The target is a stress protein from Lachnospiraceae.

Target sequence: MLKHIVMWNIKKEVKDVEKVKREAKEAIEGLYGKVPAIQKITFVTETLPSSNMDVAVIAEVKDEEALKAYATHPLHVEAGEKFIRPFMENRSCIDFFY

Starting nanobody, numbered sequentially along the chain: DVQLQESGGGLVQAGGSLRLSCAASGSLDSNYVLGWWRQAPGKEREFVARIGLGDDIYLADSVKGRFTISIDSAENTLALQMNRLKPEDTAVYYCFATYYNEYWGQGTQVTVSS

Predicted complex (target, then binder):
Amino acid sequence: MLKHIVMWNIKKEVKDVEKVKREAKEAIEGLYGKVPAIQKITFVTETLPSSNMDVAVIAEVKDEEALKAYATHPLHVEAGEKFIRPFMENRSCIDFFY
Amino acid sequence: DVQLQESGGGLVQAGGSLRLSCAASGSLDSNYVLGWWRQAPGKEREFVARIGLGDDIYLADSVKGRFTISIDSAENTLALQMNRLKPEDTAVYYCFATYYNEYWGQGTQVTVSS
């Protein structure tokens, strides 16, 4: 199994942070069952005070081929365009087998 | 890593045209989703156009019929042809590529005077 974790901060100029978090979570988690490569997906919006990142996606896929299928899937591309890229900065990613 | 560099921005009168180019370090193969985004002062960054897998072209409603996106594989460049420019098209335009990671250019300023 491969775990794909991406973290962001929300841009300072975002006015309604709670709306951005809610809509991103709904859109990203809603890819489950629509993007066949996704085994599990969670969008984290509630963090502890020790966190220096605001939100994260945790996706589980079978292997690197499945990661490619996830990354390039039209629904995933659209969700990123609408709900992530306008509002997020400081993107950090880690991919690993477990 | 992919490095992206935009060119072709500038000042143009309303109704005019500009062609933006984006040069990439490395090959722009069919696995990448390639595109253009823009950000006007005081606004959030917005989608303009993309070329995806299967050569699917998608344009934002605000630019349909005026802008054309293309790839020149011989030159390894992504292009945005912008026609019938309006003052509301004034923005910094960013080249964008994604596969496993996201890559952004530094941006090129487009200013459309009335």
């Amino acid at each position: 199994m491969l775990k794909h974790i991406v973290m962001w901060n929300i841009k300072k100029e975002v006015k309604d942070v709670e709306k951005v978090k809610r809509e991103a979570k709904e859109a990203i988690e809603g890819l489950y069952g629509k993007v066949p490569a996704i085994q599990k997906i969670t969008f984290v919006t509630e963090t502890l005070p020790s966190s220096n990142m605001d939100v994260a996606v945790i996706a589980e896929v079978k292997d690197e081929e499945a990661l490619k299928a996830y990354a390039t899937h039209p629904l995933h591309v659209e969700a990123g365009e609408k709900f992530i890229r306008p509002f997020m900065e400081n993107r950090s990613c880690i991919d690993f087998f477990y | 890593d992919v490095q992206l560099q935009e060119s072709g921005g500038g000042l143009v009168q309303a109704g005019g045209s500009l062609r933006l180019s984006c040069a990439a370090s490395g090959s722009l193969d069919s696995n990448y989703v390639l595109g253009w985004w823009r950000q006007a002062p005081g606004k959030e960054r917005e989608f303009v156009a993309r070329i995806g897998l299967g050569d699917d072209i998608y344009l934002a409603d605000s630019v349909k019929g005026r802008f054309t996106i293309s790839i020149d594989s011989a030159e390894n460049t992504l292009a945005l042809q912008m026609n019938r420019l309006k003052p509301e098209d004034t923005a910094v335009y960013y080249c964008f590529a994604t596969y496993y990671n996201e890559y952004w250019g530094q941006g090129t300023q487009v200013t459309v005077s009335s």

Every structure and outcome here is computed, so whatever we say about binding is a prediction rather than a measurement.

Our first mutant changes Tyr58 to Lys in the nanobody's CDR2, where the tyrosine has no steady contact with the target. It ranks higher than the starting design. Lys58 forms a salt bridge with the target's Glu81, and that charge pairing probably outweighs the loss of a hydrogen bond from the binder's Asn101 to the target's Arg91. We carry Lys58 forward.

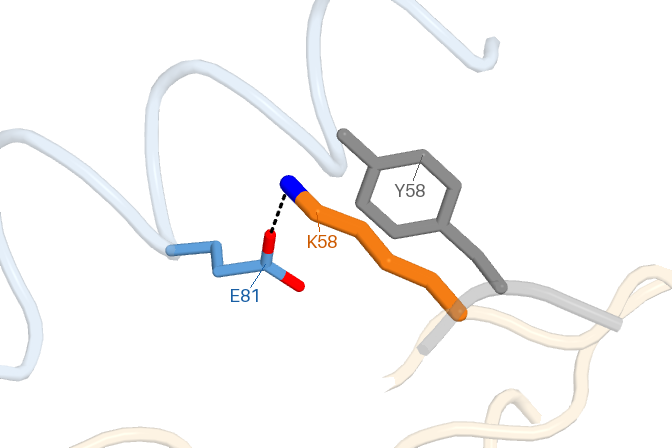
Tyr58 to Lys beside the target's Glu81, with the old side chain in gray, the new one in orange and target residues in blue. Only one of the repeated predictions is pictured each time, with dashes for its possible hydrogen bonds; only those that persist from model to model count as bonds in the text.

Next we change Leu53 to Ala, shortening a CDR2 side chain that rests against the target's Thr72. The mutant ranks about level with the best design so far. Alanine makes no lasting contact, which suggests that the leucine's packing contributes little. Leu53 stays.

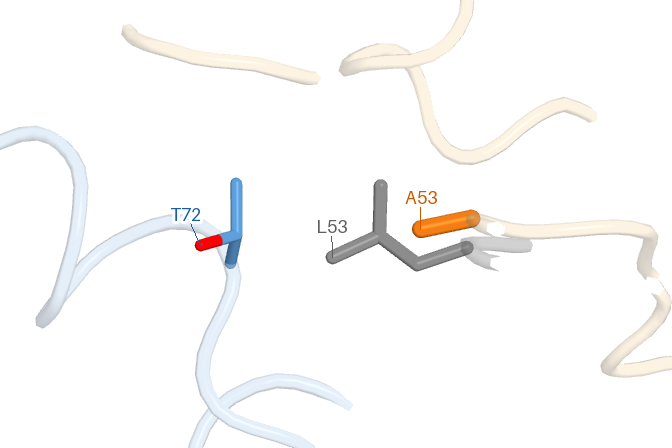
Leu53 to Ala, with the target's Thr72.

Now take two changes together, Val33 to Pro in CDR1 and Leu53 to Ile. The valine lies against the target's Val77, and the leucine against its Thr72. This mutant ranks far lower, and the prediction cannot place it reliably. Proline restricts the backbone and removes an amide hydrogen, so it may distort CDR1, but this pair alone cannot tell us which change is responsible.

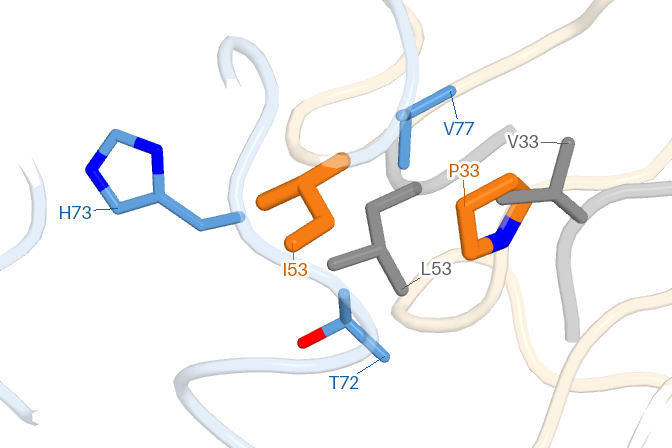
Val33 to Pro and Leu53 to Ile, with the target's Thr72, His73 and Val77.

Also in CDR1, we change Asn31 to Gly. In the best design so far, the asparagine only grazes the target's Lys68 and Thr72. The result ranks lower. Glycine brushes the same residues, so the contacts do not explain the drop, although a more flexible loop might.

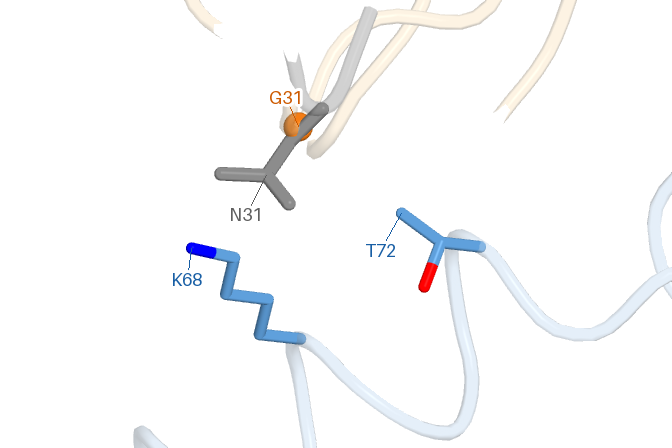
Asn31 to Gly, with the target's Lys68 and Thr72.

We then pair Asn31 to Gly with Lys58 to Tyr, altering both that light contact and the residue that bridges to the target's Glu81. The pair ranks far lower, with no dependable binding position. The glycine alone costs less, so giving up the salt bridge probably adds to the damage.

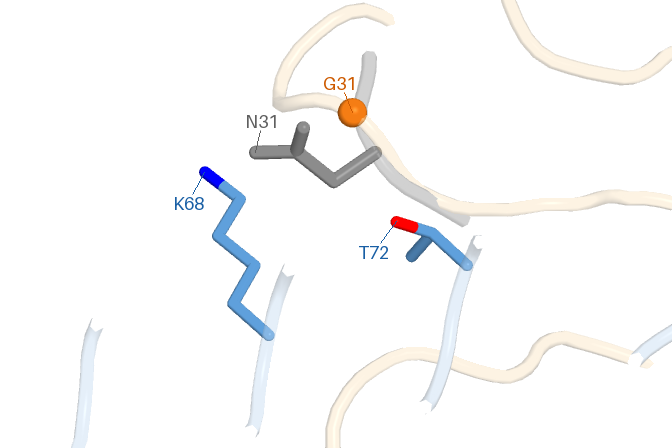
Asn31 to Gly in this double mutant, with the target's Lys68 and Thr72.

Here is Leu53 to Ile by itself, at the position that touches the target's Thr72. The ranking is essentially unchanged, and we keep leucine. Isoleucine, a hydrophobic residue of the same size, preserves the contact. That makes Pro33 the likelier cause of the earlier pair's decline.

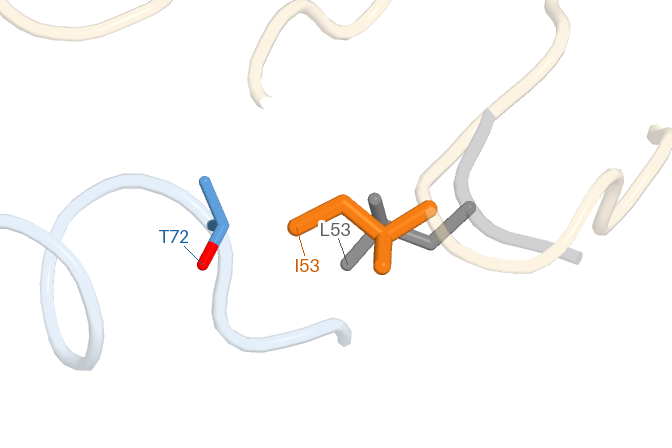
Leu53 to Ile, with the target's Thr72.

In CDR3, we change Glu102 to Arg. The glutamate lies against the target's Arg85 and Arg91 and forms salt bridges with both. This mutant ranks far lower than the best design so far. No reliable complex emerges, plausibly because a positive side chain now faces positive partners, turning attraction into repulsion.

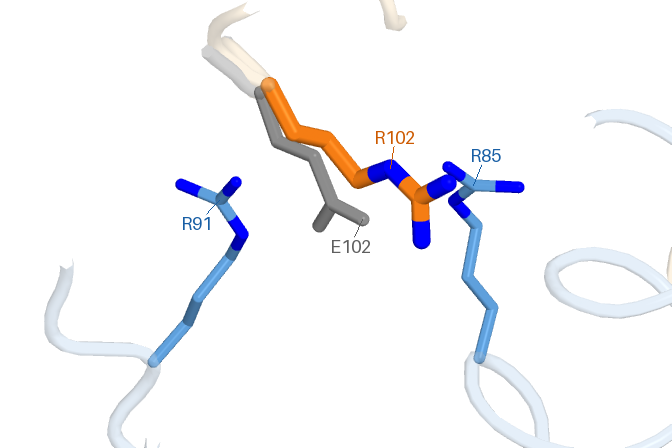
Glu102 to Arg, laid onto the earlier design's pose, with the target's Arg85 and Arg91.

Nearby, we change Tyr100 to Trp, where the tyrosine ring rests on the target's Leu67 and Lys68. The mutant ranks about the same. Tryptophan keeps those contacts, so the site seems to accept either aromatic ring. Elsewhere, the binder's Gln39 gains a hydrogen bond to the target's Lys11 and its Tyr99 reaches the target's Ala71, while its Val33 loses touch with the target's Val77. Tyr100 stays.

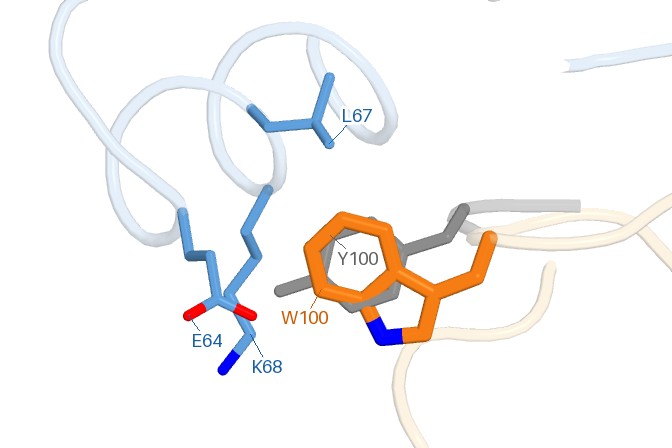
Tyr100 to Trp, with the target's Glu64, Leu67 and Lys68.

Back in CDR2, we change Arg50 to His. The arginine both leans on the target's Val77 and forms a salt bridge with its Glu81. With histidine the design ranks lower, and its placement becomes uncertain. Histidine is shorter and mostly uncharged at neutral pH, so it probably cannot maintain the bridge.

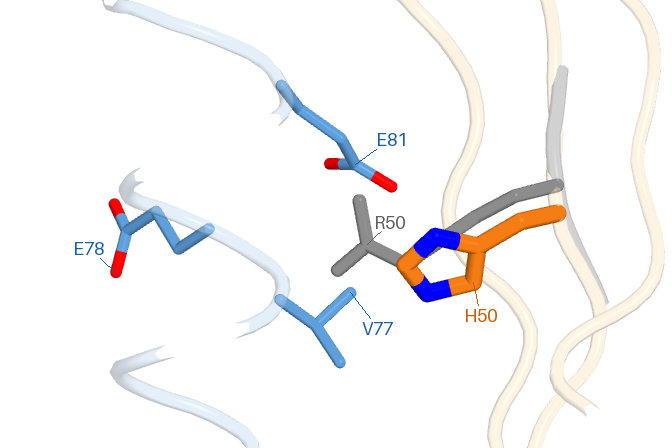
Arg50 to His, with the target's Val77, Glu78 and Glu81.

What about Arg50 to Tyr, at the same contact with the target's Val77 and Glu81? It ranks far lower, and the model finds no convincing arrangement. An aromatic ring could in principle cover a valine, but it brings no positive charge for the glutamate.

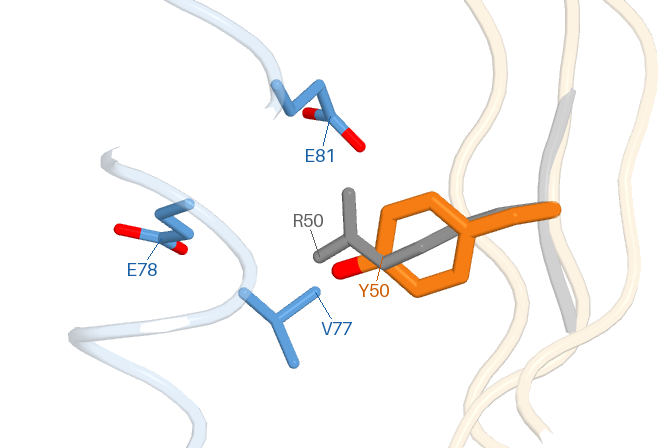
Arg50 to Tyr, laid onto the earlier design's pose, with the target's Val77, Glu78 and Glu81.

Arg50 to Asn puts a small amide in place of the side chain that spans the target's Val77 and Glu81. This too ranks far lower and cannot be positioned with confidence. Polarity alone appears insufficient, since asparagine has neither arginine's reach nor its charge.

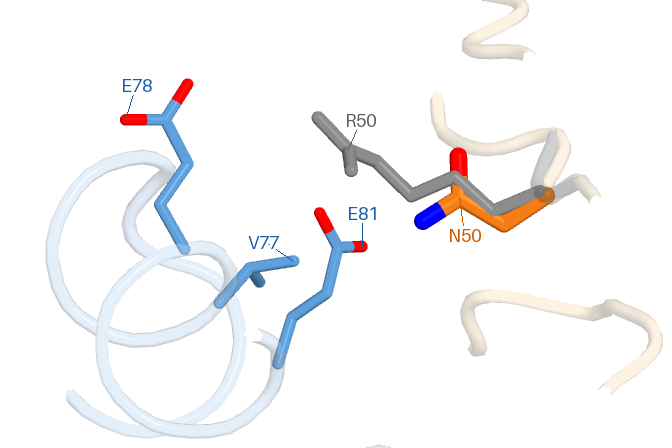
Arg50 to Asn, laid onto the earlier design's pose, with the target's Val77, Glu78 and Glu81.

The next mutant combines Arg50 to Lys, again facing the target's Val77 and Glu81, with Asn101 to Tyr in CDR3, where the asparagine just brushes the target's Arg91 and Cys93. It ranks far lower, without a trustworthy pose. Lysine keeps the charge but may miss the hydrogen-bonding geometry of arginine, or the bulky tyrosine may crowd the interface. We cannot separate these possibilities.

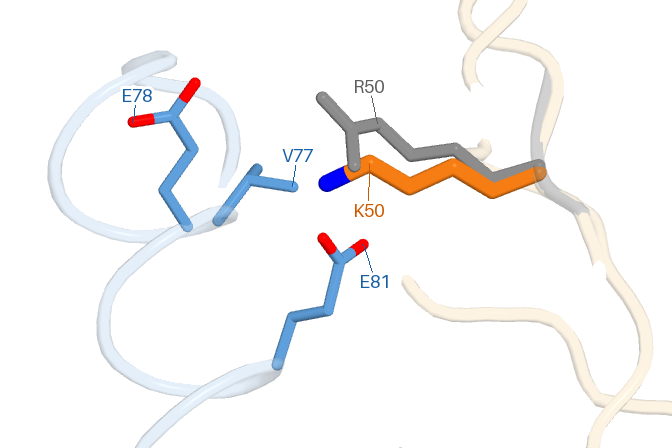
Arg50 to Lys in this double mutant, laid onto the earlier design's pose, with the target's Val77, Glu78 and Glu81.

Now we combine Leu53 to Ala with Lys58 to Asp, at the residues that meet the target's Thr72 and Glu81, respectively. The combination ranks far lower, and its docking is unresolved. Since Ala53 alone makes little difference, suspicion falls on Asp58, which would set a negative charge near the glutamate.

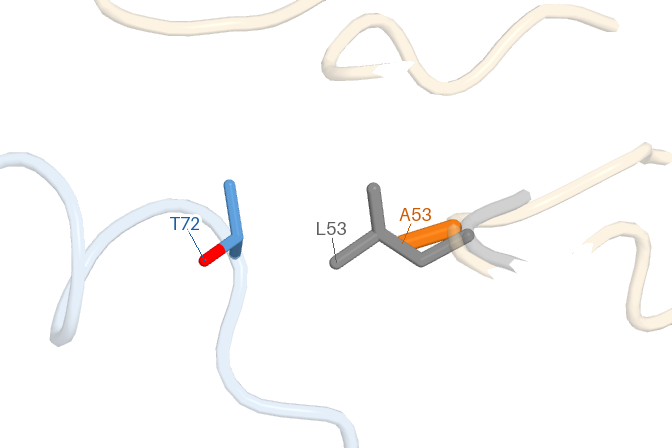
Leu53 to Ala in this double mutant, laid onto the earlier design's pose, with the target's Thr72.

Consider Val33 to Pro together with Arg50 to Asn. Both original residues touch the target's Val77, and the arginine also pairs with its Glu81. Again the mutant ranks far lower, with no settled placement. Asn50 does that on its own, so we learn little about the proline. The best design so far still differs from the start only by Lys58.

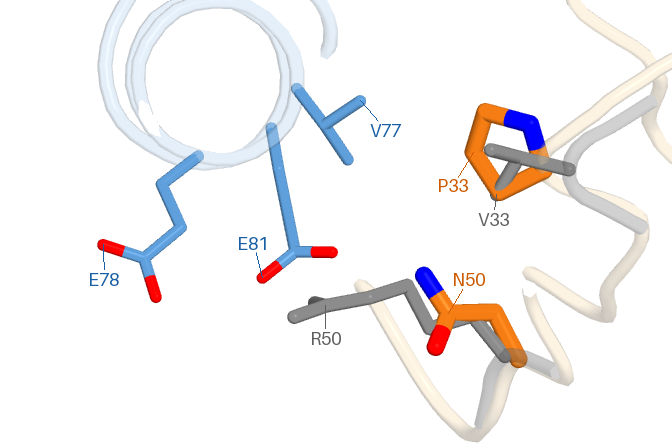
Arg50 to Asn and Val33 to Pro, laid onto the earlier design's pose, with the target's Val77, Glu78 and Glu81.

We turn to Asp56 to Ser in CDR2, along with Thr98 to Val in CDR3. The aspartate has no steady partner on the target, and the threonine only skims its Arg85. This mutant ranks higher, and both changes are kept.

Ser56 makes no lasting contact either, but Val98 settles against the target's Ala71. The binder's Val33 now reaches the target's Thr72, its Tyr100 touches the target's Glu64, and its Asn101 regains the hydrogen bond to the target's Arg91. The binder's Tyr99, meanwhile, leaves the target's Thr72. Replacing a hydroxyl with a methyl may suit the nonpolar alanine, though neither change is tested alone.

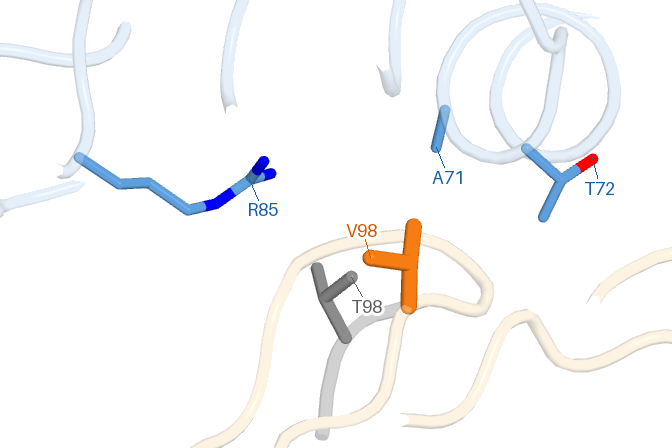
Thr98 to Val in this double mutant, with the target's Ala71, Thr72 and Arg85.

On that background we change Gly54 to Asp, at a CDR2 position with no regular target contact. It ranks higher and becomes the best design so far. The aspartate also stays clear of the target, so contacts offer no explanation. An effect on the loop's shape is one possibility.

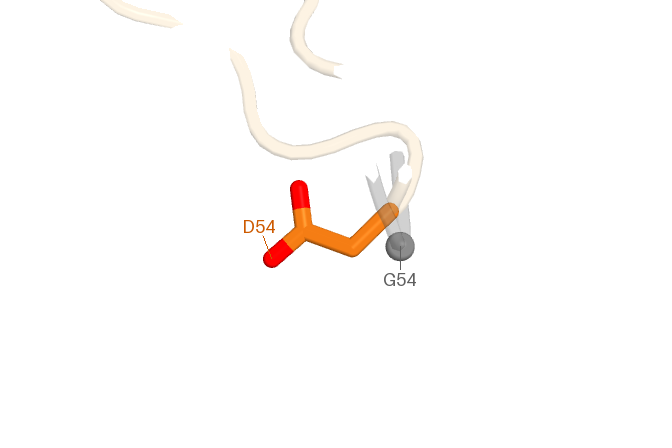
Gly54 to Asp, with no target residue close enough to be drawn.

Then we change Leu28 to Ile in CDR1 and Tyr99 to Arg in CDR3. The leucine has no steady target contact, while the tyrosine lies along the target's Lys68. The mutant ranks higher, and we keep both changes. Ile28 remains away from the target, Arg99 still rests on Lys68 despite their like charges, and a contact between the binder's Val98 and the target's Thr72 is lost. These contacts do not account for the gain, and we cannot assign it to either change.

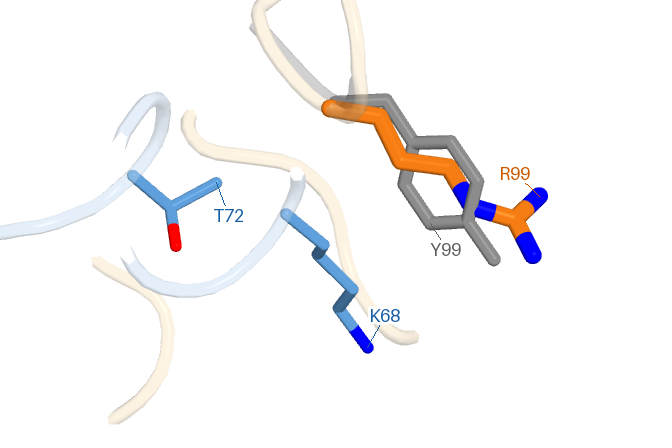
Tyr99 to Arg in this double mutant, with the target's Lys68 and Thr72.

That mutant is the best design overall. It carries Ile28, Asp54, Ser56, Lys58, Val98 and Arg99, ranks far higher than the start, and has a confidently predicted interface.

Final sequence: DVQLQESGGGLVQAGGSLRLSCAASGSIDSNYVLGWWRQAPGKEREFVARIGLDDSIKLADSVKGRFTISIDSAENTLALQMNRLKPEDTAVYYCFAVRYNEYWGQGTQVTVSS

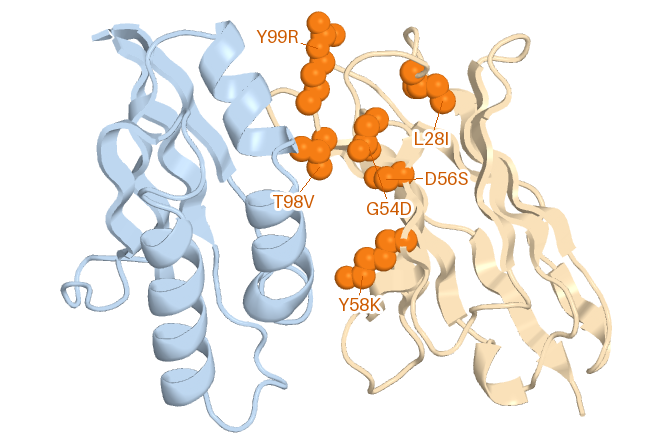
The final complex, with the target in pale blue, the binder in pale orange and the side chains that differ from the start as orange spheres.

So what does this target want from a binder? The predictions chiefly favor matched charges. The target's Glu81 calls for long, positive side chains, supplied by the binder's Arg50 and Lys58, with Arg50 also covering the target's Val77. The target's Arg85 and Arg91 call for an acidic partner, the binder's Glu102, while the neighboring Asn101 adds a hydrogen bond to Arg91.

Around those charges, the modelled interface favors compact nonpolar residues, with the binder's Val33 against the target's Thr72 and Val77, and its Val98 against the target's Ala71. Binder position 100 suits an aromatic ring over the target's Leu67 and Lys68, while position 53 tolerates leucine, isoleucine or alanine. The binder's Trp37, Phe47, Phe96 and Trp104 pack around the target's Glu81, Arg85 and Pro86, although no mutant tests them.

The predictions argue against reversing the binder's charge at 102, removing it at 50 or placing glycine at 31. Less directly, because these changes come only in pairs, they also disfavor proline at 33 and an acidic residue at 58.